Target sequence: MELQDNQKAEIKEAFDLFDKDGDGKVEGSSIGTILRSLGINPTLKEIEELEQEIETNEEGILTFQSFLTKVTSRYKEKDTFEDVEKAFRTFDPEDQGWVPTDELRELLTTIGEPLTKEEVDELIKEADPEETGKIVYKKLIPKMLEKIN
Starting binder sequence: LSRRLRRFVTRFFERYGISPEYQREFEEYLDDFPGGMRRARAFARDLLRSLPDEVGESRDDYEADLEEVMEYVDEFFRLRWYFLRYERRLRQ

Here is the predicted structure of the unmutated complex.
């Protein structure tokens, strides 16, 4: 096992966000989302395989210990520049090198549990400090990938 | 649901002639955080069974197009997660 105490605490925190009942169990269908919250970027196929494994071997229920084991084998698969760039390019089909600030604002306020206006304003200030209305994402991505100890 | 995502989903459902009420149900699953993506995919795959038998060659096309839609949705959530992580770091 290569995980340190602070890494385990981070993993526990991410898991607990999805453990609504506080009983140490989450639906196996949540594994992809939890992994991504930790900066682990499995492919859709890999997520489907993990979900099937949990359904078959664990009756569709993901415990923290099982999750920790699966994360340990994948923790080194951190997002690369190319992974984040791919996500941005979904919003930049013409490959202009930037995405409109208003589209990012819409993304952050309309999907799932939306960020507050204040949270979005802080992100935009960092992403578009000159207020151009354009997020030049190749410049931003290294900041987003900066390692957290 | 963002306008860009809805437009992409509409193109998929219109290509296969699927009625708007099914598209609306699919979109409702996408809005359901955090497990809605899996339910949306399952729902769309179940619709495949209602396609006419002579569309059998199109079943592979349907599956490929659905995978593309789900990947597009996944990229939306992935980008959102990258920004959530970044925002948390900024607050330190």
């Amino acid at each position: 096992m290569e995980l340190q105490d602070n890494q385990k605490a981070e993993i526990k925190e991410a898991f607990d966000l999805f453990d609504k009942d506080g009983d140490g169990k989450v639906e196996g269908s949540s594994i992809g989302t939890i992994l991504r919250s930790l900066g682990i970027n499995p492919t859709l196929k890999e997520i489907e395989e993990l979900e099937q494994e949990i359904e078959t071997n664990e009756e569709g229920i993901l415990t923290f210990q099982s999750f920790l084991t699966k994360v340990t084998s994948r923790y080194k698969e951190k997002d690369t520049f190319e992974d984040v760039e791919k996500a941005f390019r979904t919003f930049d089909p013409e490959d202009q090198g930037w995405v409109p600030t208003d589209e990012l604002r819409e993304l952050l306020t309309t999907i799932g549990e939306p960020l507050t206006k204040e949270e979005v304003d802080e992100l935009i200030k960092e992403a578009d400090p000159e207020e151009t209305g354009k997020i030049v994402y190749k410049k931003l991505i290294p900041k987003m990938l900066e390692k957290i100890n | 649901l963002s306008r860009r995502l809805r437009r992409f989903v509409t193109r998929f459902f219109e290509r296969y002639g699927i009625s708007p009420e099914y598209q609306r149900e699919f979109e409702e699953y996408l809005d359901d955080f955090p497990g809605g993506m899996r339910r949306a995919r399952a729902f769309a795959r179940d619709l495949l069974r209602s396609l006419p038998d002579e569309v059998g060659e199109s079943r592979d096309d349907y599956e490929a197009d659905l995978e593309e839609v789900m990947e597009y949705v996944d990229e939306f959530f992935r980008l959102r997660w990258y920004f959530l992580r970044y925002e948390r770091r900024l607050r330190q």

What is the target, and where does the binder sit? The target is an EF-hand protein from Anaeramoeba flamelloides; EF-hand proteins typically bind calcium through short loops between helices. The binder is a 92-residue minibinder. Its longest contact surface is helix 4, which lies along target residues including Phe88, Phe91, Leu104, Leu107, Leu108, Leu123, Leu140 and Met144. Around this greasy strip are acidic target residues, among them Glu48, Glu103, Glu106, Glu119 and Glu126. Arginines on binder helices 1 and 3 face several of them.

How far can the answers below be trusted? Nobody has made or tested any of these binders: the structures are computed models, and every effect on binding is a prediction.

## Arg38 to glutamate

What happens when a positive charge on binder helix 3 becomes a negative one? In the starting design, the current lead, binder Arg38 packs against target Ser29 and does little else. The candidate carries the substitution p.Arg38Glu.

It is predicted to bind about as well as before, so the starting design stays the current lead. Glu38 sits only loosely near target Ile47 and Glu51. A likely reason for the flat result is that neither side chain has much of a hold on the target here.

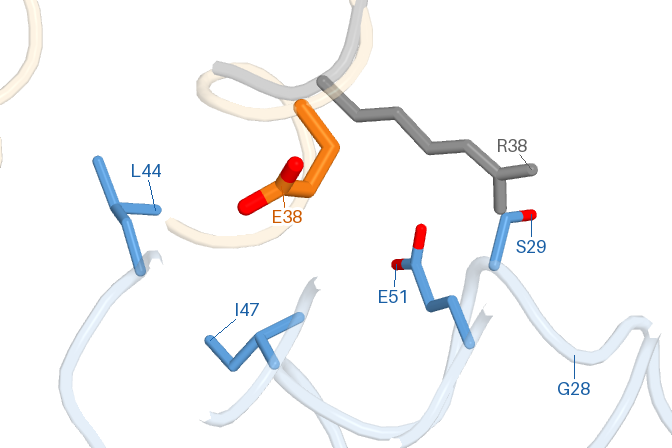
p.Arg38Glu in close-up, with the old side chain gray, the new one orange and the target's residues, including Ser29, Ile47 and Glu51, blue. Each close-up shows one of several predicted models, with close polar atoms joined by dashes; some don't hold up in repeat predictions, and the text doesn't count them.

## Arg89 to isoleucine

Does the far end of helix 4 need its arginine? Binder Arg89 uses its side chain to hydrogen-bond the backbone of target Lys143, and it also packs on target Ile148. The substitution is p.Arg89Ile.

No clear change in affinity is expected, and the lead is kept. Ile89 gives up the hydrogen bond but packs on target Lys147 and Ile148, while binder Tyr86 loses its contact with Lys143. The exchange of a polar contact for a greasy one probably comes out roughly even.

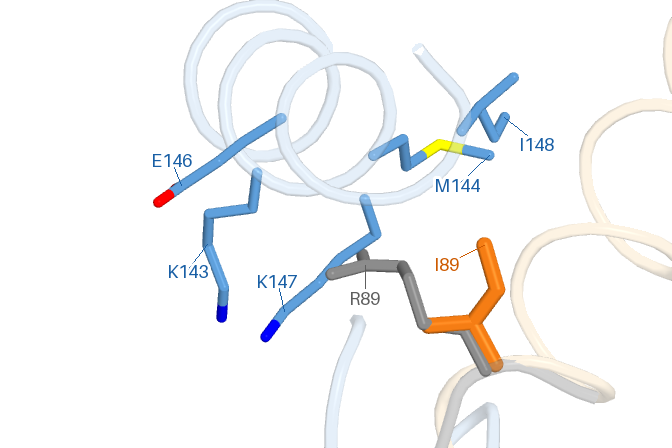
p.Arg89Ile in close-up, with target residues Lys143, Lys147 and Ile148 among those drawn.

## Arg38 to glutamine with Arg80 to valine

Can two arginines be replaced by uncharged residues at once? Binder Arg38 still has only its contact with target Ser29. Binder Arg80, in helix 4, packs on target Ile111 and hydrogen-bonds the backbones of Ile111 and Glu113. The candidate is p.Arg38Gln/p.Arg80Val.

This pair is a better predicted binder, and it becomes the current lead. Gln38 touches the target only lightly, near Ile47 and Glu51. Val80 loses both hydrogen bonds and packs on target Leu107. A small greasy side chain plausibly suits that neighbor, but the two substitutions arrive together, so neither can be given the credit.

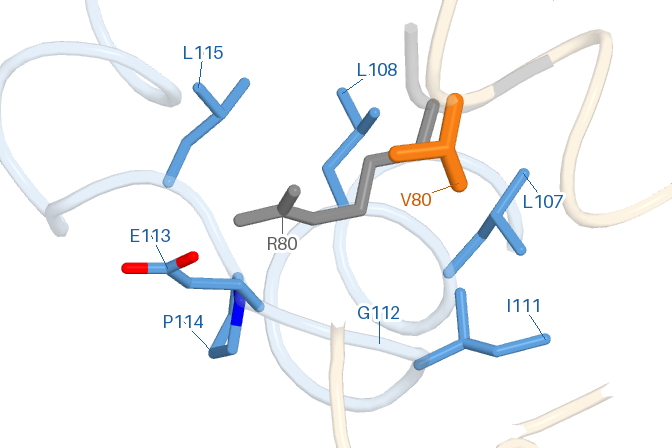
p.Arg80Val in close-up, with target residues Leu107, Ile111 and Glu113 among those drawn.

## Arg4 to lysine

Is one positive charge as good as another on helix 1? Binder Arg4 forms a salt bridge with target Glu103 and packs on both Glu103 and Phe91. The substitution p.Arg4Lys keeps the charge and changes the shape.

Predicted binding holds level, and the lead does not change. Lys4 keeps the salt bridge and adds a side-chain hydrogen bond to the backbone of target Phe91, though it no longer packs there. The preserved charge opposite Glu103 likely explains why so little moves.

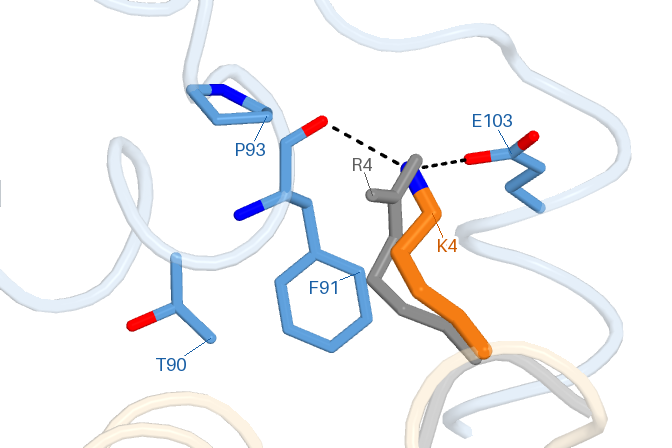
p.Arg4Lys in close-up, with target residues Phe91 and Glu103 among those drawn.

## Phe76 to tryptophan

Would a larger aromatic ring serve better in the middle of the interface? Binder Phe76, on helix 4, packs on target Thr90, Phe91 and Leu107. The candidate is p.Phe76Trp.

The model sees no real difference between the two, so Phe76 stays in the current lead. Trp76 reaches target Ile111 and hydrogen-bonds the backbone of Leu107, but its contact with Thr90 goes. Nearby, binder Leu79 loses its packing on Leu107 and binder Arg4 its packing on Phe91. The extra bulk seems to gain contacts in one place and cost them in another.

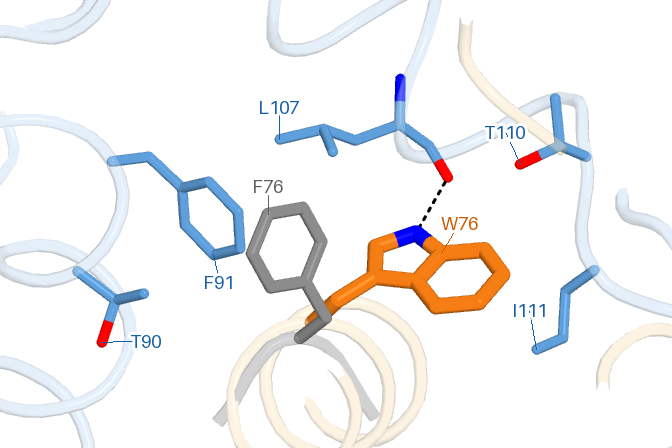
p.Phe76Trp in close-up, with target residues Thr90, Phe91, Leu107 and Ile111 among those drawn.

## Tyr82 to tryptophan

What does the same kind of enlargement do two turns along the helix? Binder Tyr82 hydrogen-bonds target Asp79 and packs on Asp79, Asp83, Val84, Ala87 and Ile148. The substitution is p.Tyr82Trp.

Here the change is expected to enhance affinity, and the candidate is the new current lead. Trp82 keeps the hydrogen bond to Asp79 and most of the packing, giving up Ala87 and picking up Asn41. Binder Arg85 loses a salt bridge with Asp79 along the way. The larger aromatic surface is the likeliest source of the gain.

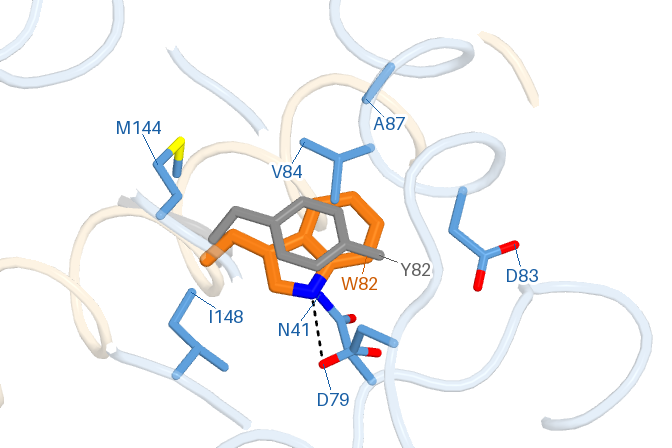
p.Tyr82Trp in close-up, with target residues Asn41, Asp79, Val84 and Ile148 among those drawn.

## Phe76 to histidine

If position 76 is revisited, what does a smaller, more polar ring do? Binder Phe76 still packs on target Thr90, Phe91 and Leu107. The candidate is p.Phe76His.

It is predicted to boost binding, and it takes over as the current lead. His76 hydrogen-bonds Thr90 and keeps its packing on Phe91, but leaves Leu107. Some loop contacts disappear, including those of binder Phe33 with Ile111 and Pro34 with Thr33, while binder Gln38 now hydrogen-bonds Glu51. A compact ring that is both aromatic and polar may suit this mixed spot better than Phe or the bulkier Trp.

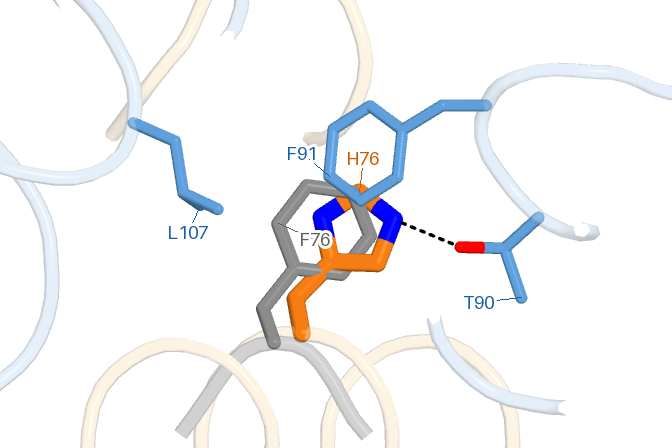
p.Phe76His in close-up, with target residues Thr90, Phe91 and Leu107 drawn.

## Arg78 to glutamate with Glu87 to tryptophan

How does the interface take a charge reversal at one point of helix 4 and a lost charge at another? Binder Arg78 packs on target Asn41, Pro42 and Thr43, and both its backbone and its side chain hydrogen-bond Asn41. Binder Glu87 packs on Leu115, Glu119 and Leu123, with its negative charge close to those of Glu119 and Glu122. The candidate is p.Arg78Glu/p.Glu87Trp.

This is a far poorer predicted binder, and the lead stands. Glu78 loses every contact with Asn41, Pro42 and Thr43 and touches only Ala87, whereas Trp87 packs on the same three residues as Glu87 did. The contacts point towards position 78, but the pair was never separated, so the blame remains an inference.

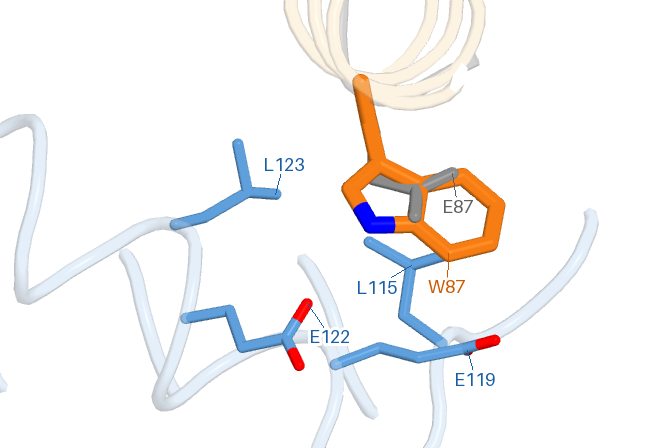
p.Glu87Trp in close-up, with target residues Leu115, Glu119, Glu122 and Leu123 drawn.

## Leu1 to phenylalanine with Pro34 to asparagine

Can the loops at the edge contribute more? Binder Leu1 is only loosely near target Thr110 and Ile111, and binder Pro34 has an equally slight contact with Thr33. The candidate is p.Leu1Phe/p.Pro34Asn.

Affinity is expected to stay about where it is, and the lead is retained. Phe1 forms a backbone-to-backbone hydrogen bond with Thr110, and Asn34 both hydrogen-bonds and packs on Thr33. Binder Glu87 loses its contact with Leu115. Why the new contacts bring no visible benefit is not clear from the model.

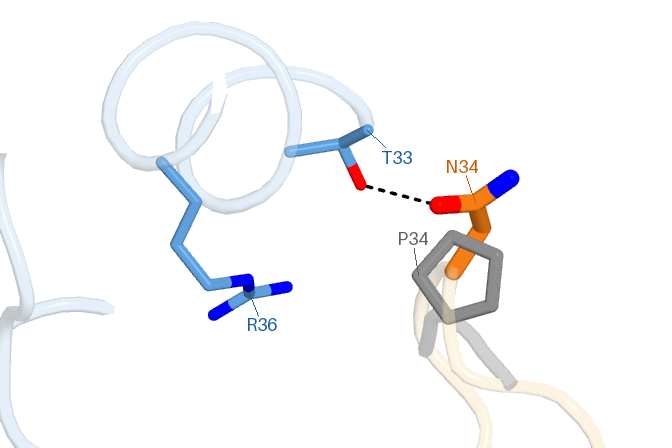
p.Pro34Asn in close-up, with target residues Thr33 and Arg36 drawn.

## Val80 to threonine with Phe83 to tyrosine

What if two greasy positions each gain a hydroxyl group? Binder Val80 packs on target Leu107 and Ile111. Binder Phe83 is surrounded by Phe88, Leu104, Leu108, Leu123, Leu140 and Met144. The candidate is p.Val80Thr/p.Phe83Tyr.

The pair is predicted to diminish binding greatly, and it is set aside. Yet the contacts hardly show it: Tyr83 packs on the same six residues, and Thr80 even adds Leu108. A plausible reason is the cost of placing polar groups among so many greasy side chains, with no new hydrogen bond seen at either position. Which substitution matters more is unknown.

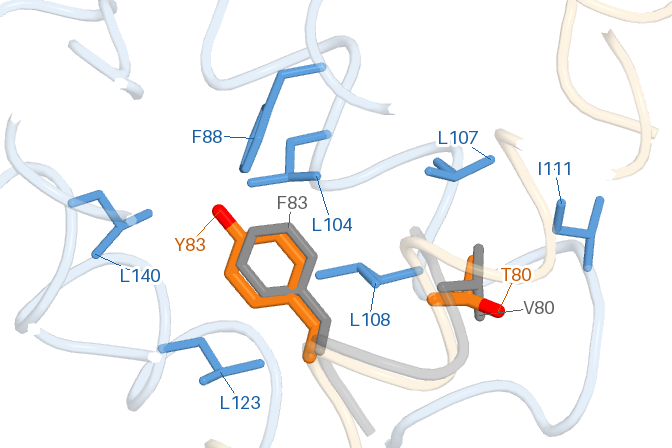
p.Val80Thr/p.Phe83Tyr in close-up, with target residues Phe88, Leu104, Leu107 and Leu140 among those drawn.

## Trp82 to tyrosine

Does position 82 still favor tryptophan now that His76 is in place? Binder Trp82 packs on target Asn41, Asp79, Asp83, Val84 and Ile148 and hydrogen-bonds Asp79. The substitution p.Trp82Tyr restores the original residue.

The result is a poorer predicted binder, so Trp82 stays in the lead. Tyr82 keeps the hydrogen bond and most of the packing but loses Asp83, and His76 no longer hydrogen-bonds Thr90. As before, the smaller aromatic surface is a reasonable explanation.

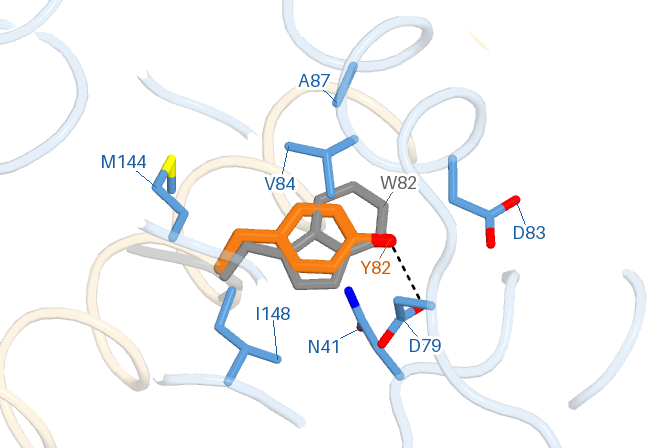
p.Trp82Tyr in close-up, with target residues Asn41, Asp79, Asp83 and Ile148 among those drawn.

## Leu84 to histidine

Can a polar ring replace leucine beside a target loop? Binder Leu84 packs on target Leu115 alone. The candidate is p.Leu84His.

Predicted affinity is essentially unchanged, and the lead remains. His84 keeps Leu115, packs on Glu113 and hydrogen-bonds its backbone. Meanwhile binder Phe77 loses Gly112 and binder Glu87 loses Leu115, which may offset the gain.

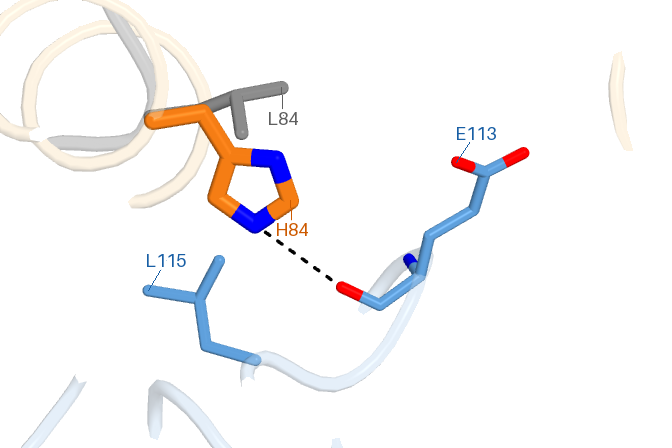
p.Leu84His in close-up, with target residues Glu113 and Leu115 drawn.

## Tyr86 to phenylalanine

Does the hydroxyl group of Tyr86 earn its place? This binder residue packs on target Leu123, Glu126, Met144, Lys147 and Ile148. The substitution p.Tyr86Phe removes only that group.

The two versions are predicted to bind equally well, give or take, and the lead is not replaced. Phe86 packs on the same five residues. Since Tyr86 shows no hydrogen bond to the target, the aromatic ring probably does most of the work.

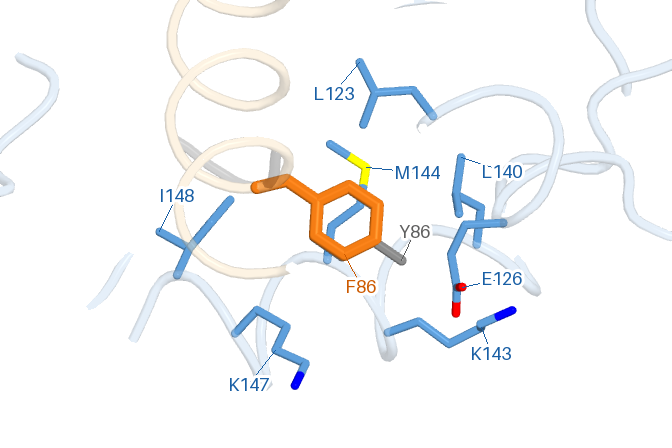
p.Tyr86Phe in close-up, with target residues Leu123, Glu126, Met144 and Ile148 among those drawn.

## Arg41 to lysine with Leu90 to methionine

What do two conservative changes do together? Binder Arg41, on helix 3, packs on target Glu48 and forms a salt bridge with it. Binder Leu90 packs on Glu126. The candidate is p.Arg41Lys/p.Leu90Met.

Little or no shift in binding is predicted, and the lead carries on. Lys41 keeps both its contacts with Glu48, and Met90 adds Leu123 to Glu126. Retaining charge at one position and greasy character at the other fits the quiet outcome.

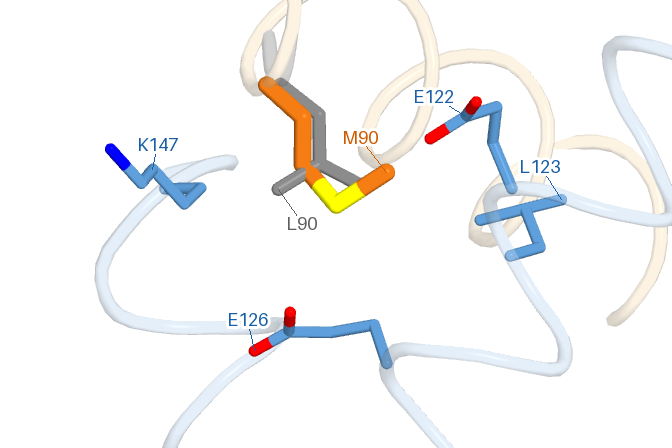
p.Leu90Met in close-up, with target residues Leu123 and Glu126 among those drawn.

## Leu79 to isoleucine

Can one greasy side chain stand in for another of the same size? Binder Leu79 packs on target Ala87, Phe88, Phe91 and Leu107. The candidate is p.Leu79Ile.

This substitution is expected to reduce affinity, and Leu79 is kept. Ile79 still touches Ala87, Phe88 and Leu107 but loses Phe91. With size and greasiness matched, the difference in shape is the likely cause.

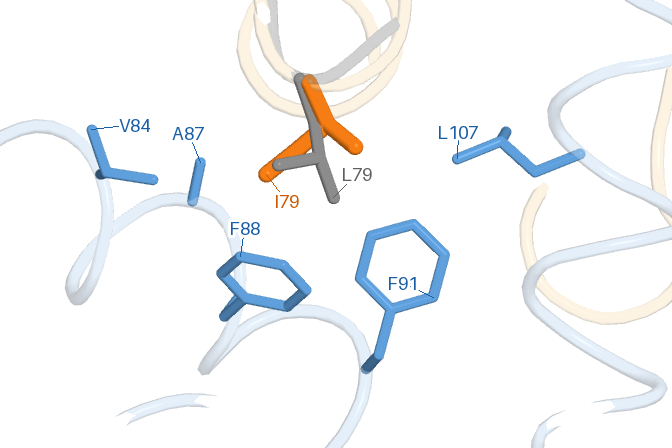
p.Leu79Ile in close-up, with target residues Ala87, Phe88, Phe91 and Leu107 among those drawn.

## The overall best design

Which design leads overall? It is the starting binder with p.Arg38Gln/p.Phe76His/p.Arg80Val/p.Tyr82Trp, predicted to bind far better than the start.

Final binder sequence: LSRRLRRFVTRFFERYGISPEYQREFEEYLDDFPGGMQRARAFARDLLRSLPDEVGESRDDYEADLEEVMEYVDEHFRLVWWFLRYERRLRQ

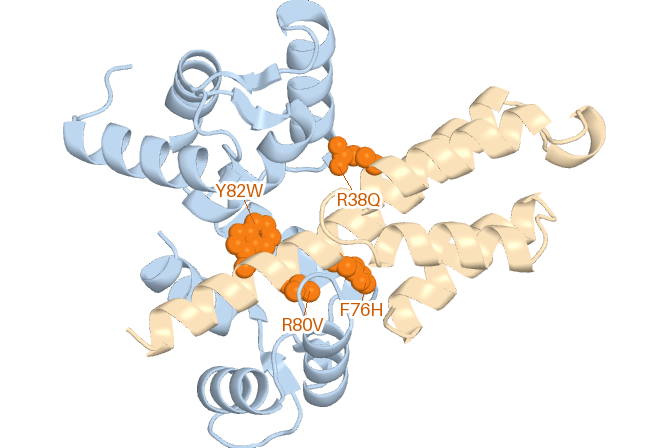
The whole final complex, with the target pale blue, the binder pale orange and the side chains that differ from the start shown as orange spheres.

## What this target wants from a binder

Which positions carry the interface? The predictions favor a helix 4 that runs along the target's greasy strip. Position 79 wants leucine, since even isoleucine is predicted to cost binding. Position 82 wants tryptophan, which comes out ahead of tyrosine in both comparisons. Position 76 favors histidine, with Phe and Trp level behind it.

What should be avoided? Adding hydroxyls at 80 and 83 together looks very costly, so greasy side chains are the safer choice at both. Pairing Glu78 with Trp87 looks equally unwise; keeping Arg78 against Asn41, Pro42 and Thr43 is sensible, though its share of the loss is unproven. Valine at 80 came in with glutamine at 38, so their separate merits are also open.

Where is there freedom? Position 4 accepts either positive residue opposite Glu103, and lysine at 41 does no visible harm opposite Glu48 when paired with Met90. Position 86 needs a ring but not a hydroxyl, as far as the one swap shows, and positions 84 and 89 tolerate both greasy and polar side chains. The predictions favor spending effort on the center of helix 4 before its edges.